Changing a nanobody's side chains against a nucleotide hydrolase

A tryptophan, the only one in the chain, sits on a helix of putative 2'-deoxynucleoside 5'-phosphate N-hydrolase 1, among glutamines and acidic residues. This surface is the site for the nanobody binder followed here. All structures and outcomes are computed, and none is measured.

Target sequence: MDMDMDMDIDIYFAGSIRGGRDDAALYRELIALLESHGTVLTEHVGTDGVEANEAAANLTDTDIYQQDLAWLRQADVVVAEVTTPSLGVGYELGRAVALEKPVCCLYRPDSPHELSAMIRGNDSIRVLEYDSPDTIRPELEAFLEREG

Starting nanobody: QVQLVESGGGLVQTGGSLRLSCAASGRKSGFIAMGWFRQAPGKEREFVSSINLVLGKTFYANSVKGRFTISRDNAKNTVYLQMNSLKAEDTAVYYCAAAKNPIGGGFESEKYLYWGQGTQVTVSS

The two are predicted to dock like this:
Amino acid sequence: MDMDMDMDIDIYFAGSIRGGRDDAALYRELIALLESHGTVLTEHVGTDGVEANEAAANLTDTDIYQQDLAWLRQADVVVAEVTTPSLGVGYELGRAVALEKPVCCLYRPDSPHELSAMIRGNDSIRVLEYDSPDTIRPELEAFLEREG
Amino acid sequence: QVQLVESGGGLVQTGGSLRLSCAASGRKSGFIAMGWFRQAPGKEREFVSSINLVLGKTFYANSVKGRFTISRDNAKNTVYLQMNSLKAEDTAVYYCAAAKNPIGGGFESEKYLYWGQGTQVTVSS
Repeated sequence: MDMDMDMDIDIYFAGSIRGGRDDAALYRELIALLESHGTVLTEHVGTDGVEANEAAANLTDTDIYQQDLAWLRQADVVVAEVTTPSLGVGYELGRAVALEKPVCCLYRPDSPHELSAMIRGNDSIRVLEYDSPDTIRPELEAFLEREG
Repeated sequence: QVQLVESGGGLVQTGGSLRLSCAASGRKSGFIAMGWFRQAPGKEREFVSSINLVLGKTFYANSVKGRFTISRDNAKNTVYLQMNSLKAEDTAVYYCAAAKNPIGGGFESEKYLYWGQGTQVTVSS
């Protein structure tokens, strides 16, 4: 039996769905990294529009909200890519902090977007700055080991 | 750690009915989806039915639509499969399975991380 499930944590990954093709590819890489450490409940965030649309095709807005909130409650940790601003991600982070989940936000400082003070100023959120998935890997893995 | 326990299998005549139950227990037993698969001797395990435990949405293999109904009792962490109008081809071991991140209709057994030991259903003519 393969032992690739040694780490049995549930991870909620959040990212802007409106970030375009470049963000989707980045999210897929981050999700793959996270999947080596646990189950990513929200793995669909890294898919291109076809699979995401199929997953949501029979869901109302209320269904999507309830499903995501159930995943957020189930998660042991929350990891969010916050470089591209998103109302949805901001809302999810607010709920995660209120649920007292460990939260790690990943931010690329070379972006034209400044990270909101509502995120950077929150002592309950770990902010990690990076330029690529390879450069964030050690710090992200340390977060997962410590919190997960 | 997580356990899925099936019950309710048995012997029934063609046209009869059975109701299977699957109870989930253990630490971290908060599944988002549960489903039923079946395996007849010499055949591959096949999808029967699944339910999203948060939304209540249900899915069925074409071979059982209209005859089988999946339902849930979230308070008991239990799902049920009501099997009506049973046919000889429904004879199989029925397995309960559970998943944390269901995508699509849940047809692929590889998406289910936890499995019960199975309960035999035999339909005789």

Residues are numbered sequentially along each chain, without an antibody scheme. Each candidate is made from the running best, initially the starting nanobody, and compared with it. Changes are carried forward only when the prediction improves.

The first candidate makes the change I32→G in CDR1, and predicted affinity decreases sharply. The isoleucine rests against the target's tryptophan, W71, whereas the glycine variant cannot be placed reliably. Removing the side chain probably uncovers the aromatic ring and loosens the loop.

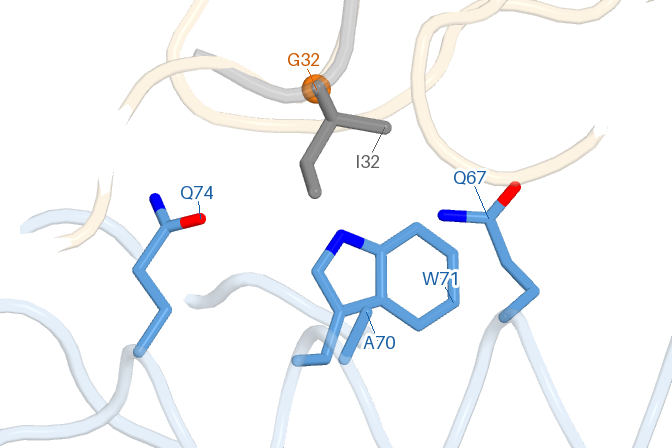
I32→G laid onto the earlier pose near target Q67, A70, W71 and Q74, with the old side chain gray, the new residue orange and the target blue. Here and below, any dashes link polar atoms that lie close in one sampled model; the text counts only contacts that most of the models share.

K100→H and N101→V come together in CDR3, with a large decrease in predicted affinity. The lysine forms a salt bridge with target D10, and its backbone hydrogen-bonds to target W71. The asparagine hydrogen-bonds to the backbone of target V40 and lies against L41. The variant has no dependable pose, plausibly because these polar links are disrupted, though neither change can be singled out.

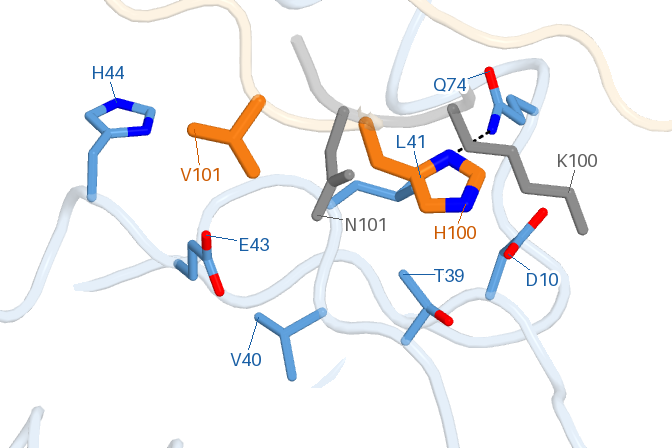
K100→H and N101→V among target D10, V40, L41 and their neighbors.

With G30→S in CDR1, predicted affinity is about the same. The glycine's backbone hydrogen bond to target Q74 gives way to a glancing contact, while binder K28 settles against target D8. The loss and gain may offset each other.

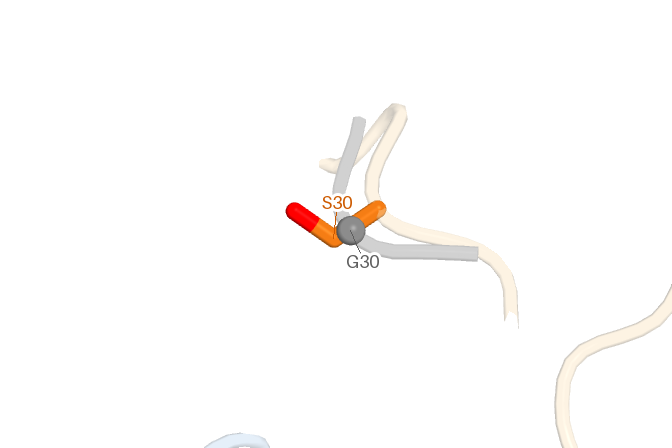
G30→S, with no target residue near enough to draw.

Next, L55→Y in CDR2 decreases predicted affinity steeply. The leucine lies against D63 on the target's helix, and with tyrosine no convincing complex emerges. The larger, rigid ring may not fit so close to the helix.

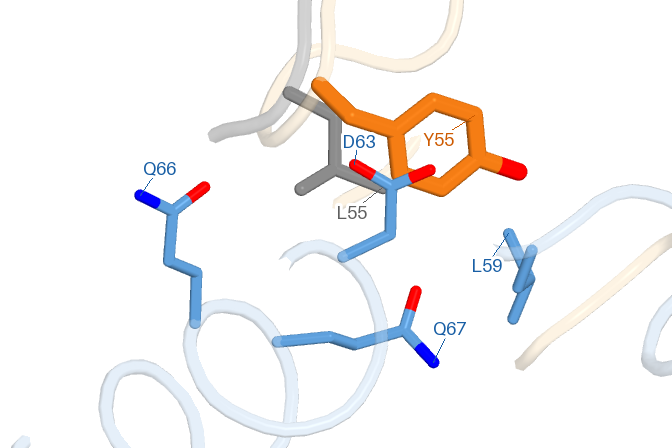
L55→Y beside target L59, D63, Q66 and Q67.

I103→R in CDR3 leaves predicted affinity essentially unchanged. Both side chains press against target H44. Arginine's long hydrocarbon stem can probably stand in for isoleucine, while its charge finds no steady partner.

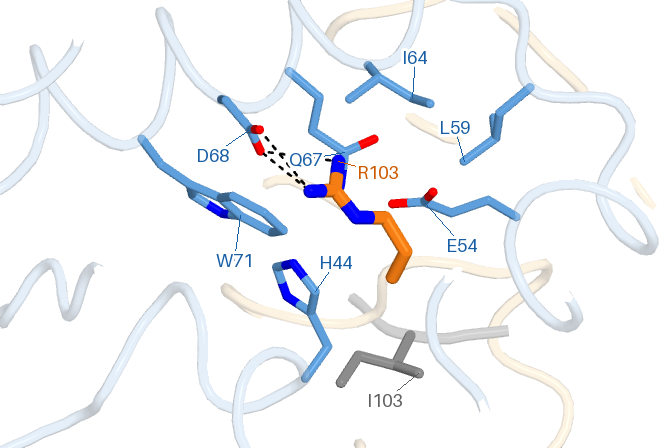
I103→R among target residues including H44, E54, D68 and W71.

Changing N52→D in CDR2 decreases predicted affinity. The asparagine hydrogen-bonds to target Q67, but the aspartate variant's placement is uncertain. Although similar in shape, aspartate lacks the amide's hydrogen-bond donor and brings negative charge toward an acidic target, and either could matter.

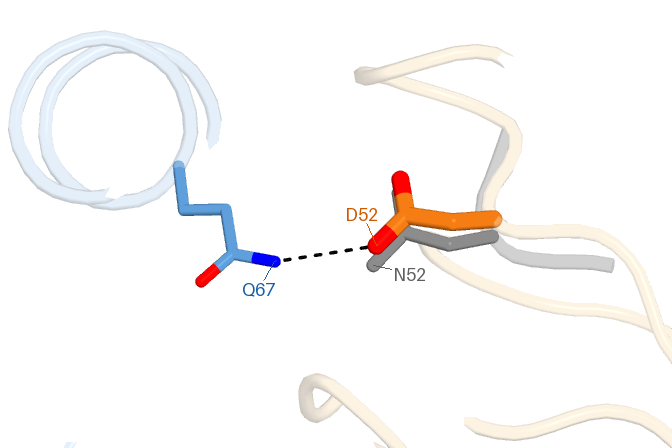
N52→D beside target Q67.

After L113→V in CDR3, predicted affinity holds about level. The leucine only grazes target M5 and T39, and valine makes no lasting contact, so there appears to be little to lose here.

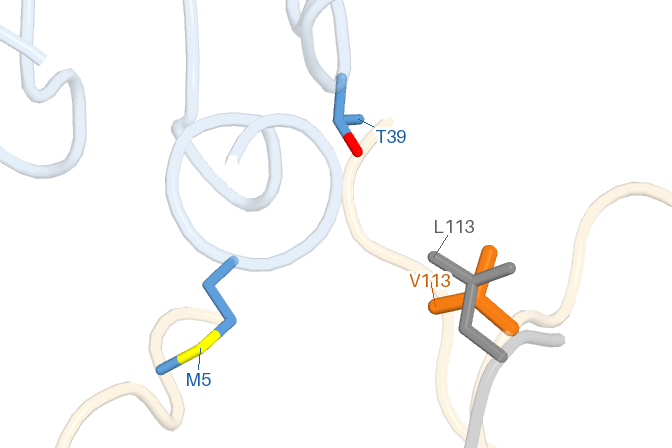
L113→V near target M5 and T39.

Back in CDR2, N52→P brings a large decrease in predicted affinity. Proline has no side-chain amide to bond with target Q67, and the variant finds no reliable pose. Its ring also restricts the backbone, which may explain why it costs more than aspartate.

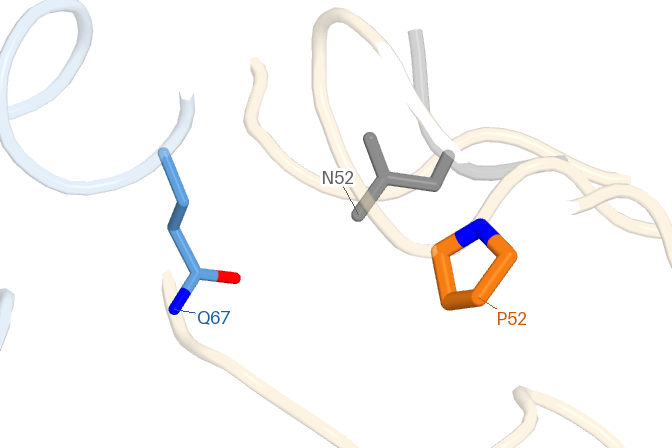
N52→P next to target Q67.

When N52→L is paired with I103→L, predicted affinity decreases. Binder L52 loses the bond to target Q67 and makes no steady contact, while binder L103 keeps target H44 and adds A55 and A56. Given the earlier replacements of N52, the missing amide is the likelier cause, though the pairing leaves this unproven.

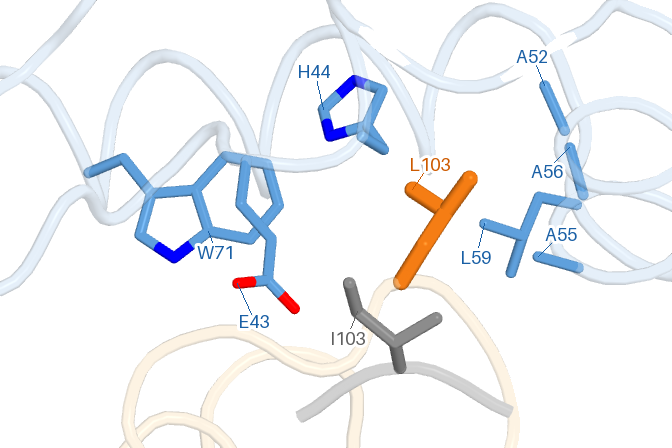
I103→L among target residues including H44, A55, A56 and L59.

The next candidate combines G30→N with I103→L, and predicted affinity increases. Binder N30 keeps the backbone hydrogen bond to target Q74. Where isoleucine meets only target H44, leucine also reaches A56, L59 and W71, and the backbone of binder P102 gains a hydrogen bond to target Q67. Leucine branches farther from the backbone and may fill this largely nonpolar patch better, although N30 could contribute too. Both changes enter the running best.

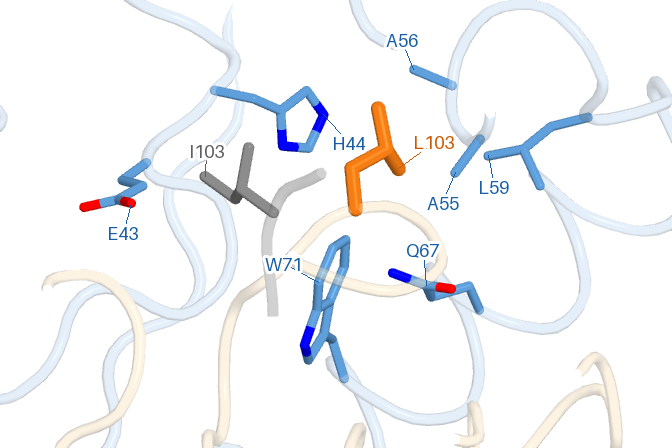
I103→L with target residues including H44, A56, L59, Q67 and W71.

K28→D in CDR1 with F107→H in CDR3 decreases predicted affinity. In the running best, the lysine forms salt bridges with target D10 and D76 and hydrogen-bonds to the backbone of D8. Aspartate instead puts a negative charge near D10, where repulsion is likely. The histidine gives up phenylalanine's faint touch on target A55, and binder P102 loses its bond to target Q67. New contacts from binder K57 to the backbone of target N58, and from binder L103 to target A55, apparently do not compensate.

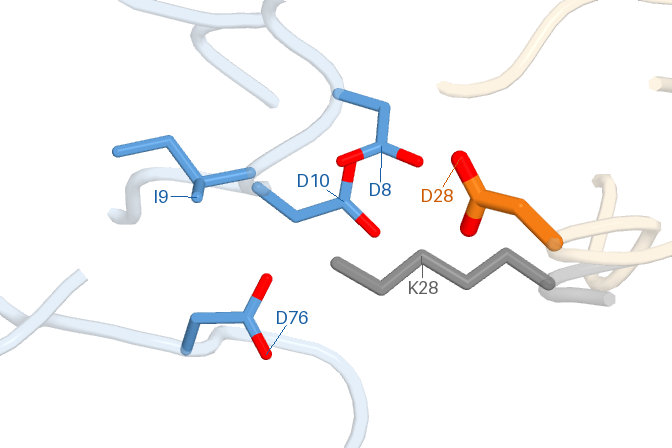
K28→D near target D8, I9, D10 and D76.

With F59→I in CDR2, predicted affinity decreases. The phenylalanine leans on target A55, which the smaller isoleucine does not steadily reach. Binder K100 also comes away from target T39, binder P102 loses its bond to target Q67, and binder K111 loses a salt bridge to target E43. These losses suggest that the ring helps position CDR3.

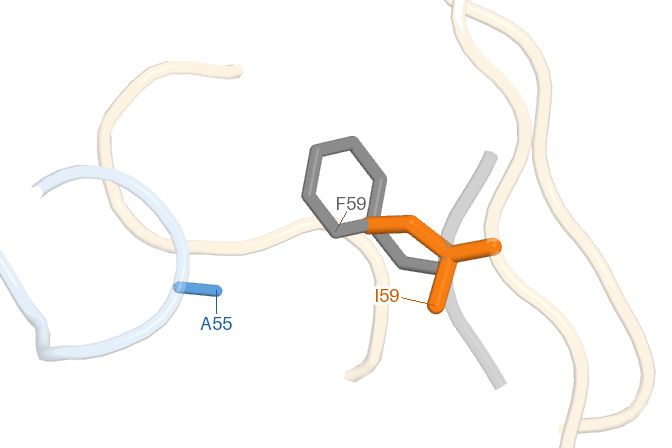
F59→I beside target A55.

K28→W and K100→F together decrease predicted affinity greatly. Between them, the lysines pair with target D8, D10 and D76, and binder K100 also lies along target T39 and L41. With two bulky, uncharged rings in their place, no trustworthy pose is found. Lost charge pairing and crowding are both plausible causes.

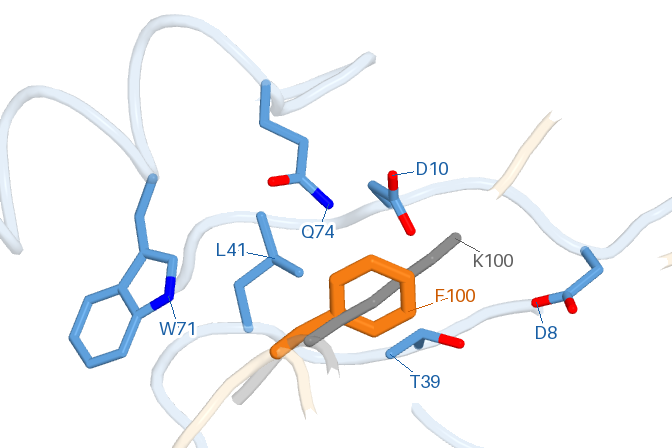
K100→F among target D8, D10, T39, L41, W71 and Q74.

P102→I in CDR3 increases predicted affinity and joins the running best. Either residue hydrogen-bonds to target Q67 through its backbone. Elsewhere, binder R27 gains a salt bridge with target D8, while binder K111 loses its own with target E43. The contacts do not clearly explain the gain, though removing the proline ring may let the loop settle more comfortably.

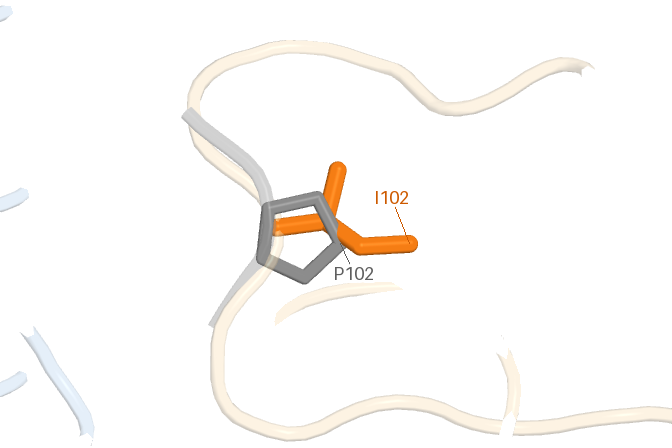
P102→I, with no target residue within drawing range.

Following F107→T, predicted affinity stays much the same. Neither side chain has a lasting target contact in this design, which fits a position at the fringe of the interface.

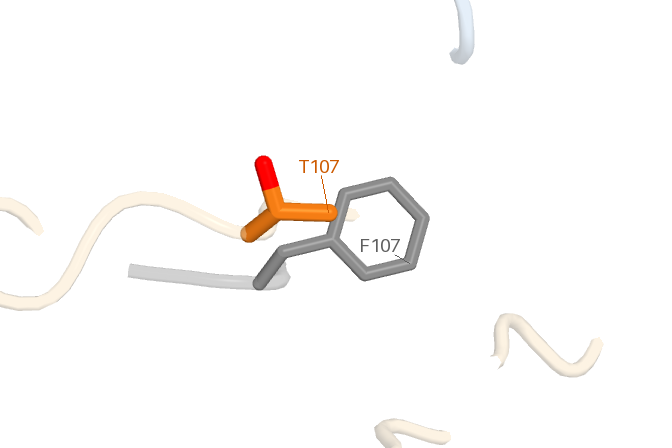
F107→T, with no target residue close enough to show.

One candidate joins I32→T in CDR1 to G105→V and G106→T in CDR3, and predicted affinity increases. Threonine, branched like isoleucine, keeps position 32 against target W71. Binder V105 turns a faint touch on target A55 into close packing, and binder T106 brushes target N53. Binder V54 gains contact with target Q67, as does binder K57 with target L59 and D63. In exchange, binder K100 leaves target L41, binder L103 leaves target A56, and binder I102 loses its bond to target Q67. Replacing two glycines may stiffen CDR3 while adding surface, but no change is isolated. All three pass into the running best.

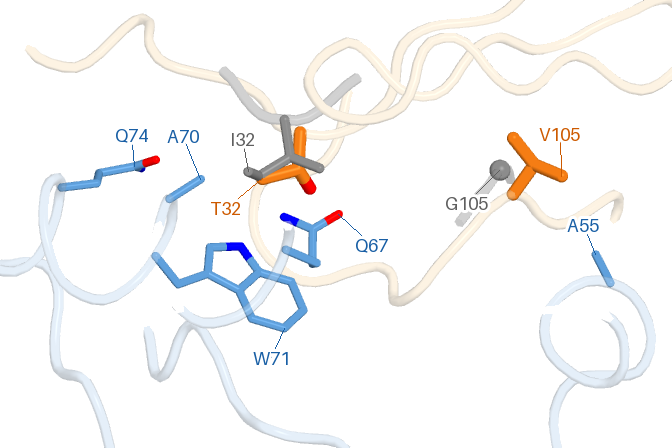
I32→T and G105→V with target A55, Q67, A70, W71 and Q74.

Combining K28→G, A99→V and F107→T leaves predicted affinity about where it is. Binder positions 99 and 107 have no steady target contact before or after. Glycine gives up the lysine's contact with target D8 and its salt bridges to D10 and D76. Meanwhile binder T32 gains a hydrogen bond to target W71, and binder N101 stops resting against target E43. The lysine's bridges thus seem dispensable in this setting, so the earlier decrease with aspartate may reflect repulsion more than lost attraction.

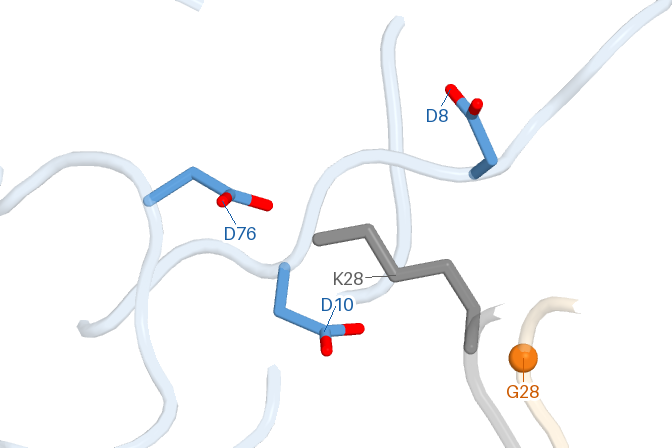
K28→G near target D8, D10 and D76.

The best design overall carries G30→N, I32→T, P102→I, I103→L, G105→V and G106→T. Its predicted affinity is far above the starting nanobody's, and its interface is modelled with confidence.

Final nanobody: QVQLVESGGGLVQTGGSLRLSCAASGRKSNFTAMGWFRQAPGKEREFVSSINLVLGKTFYANSVKGRFTISRDNAKNTVYLQMNSLKAEDTAVYYCAAAKNILGVTFESEKYLYWGQGTQVTVSS

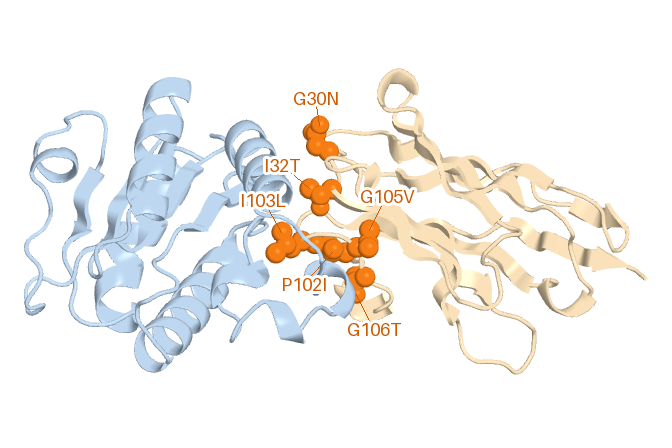
The whole final complex, with the target pale blue, the binder pale orange and side chains that differ from the start as orange spheres.

Against this target, the predictions favor covering W71 and its surroundings with moderately sized side chains: threonine or isoleucine at binder position 32, leucine at 103 reaching target H44 and L59, and valine at 105 against target A55. They also prefer isoleucine to proline at binder position 102. Along the helix, they favor the amide of binder N52 at target Q67, binder L55 and K57 at target D63, and binder N30 at target Q74, with the ring of binder F59 retained nearby. Binder K100 and N101 are best kept as a pair, offering a positive charge to target D10 and hydrogen bonds to target V40 and E43.

In the binder, the predictions disfavor glycine at 32, tyrosine at 55, replacing N52 and, probably, a negative charge at 28. Positions 107 and 113 appear to leave more freedom.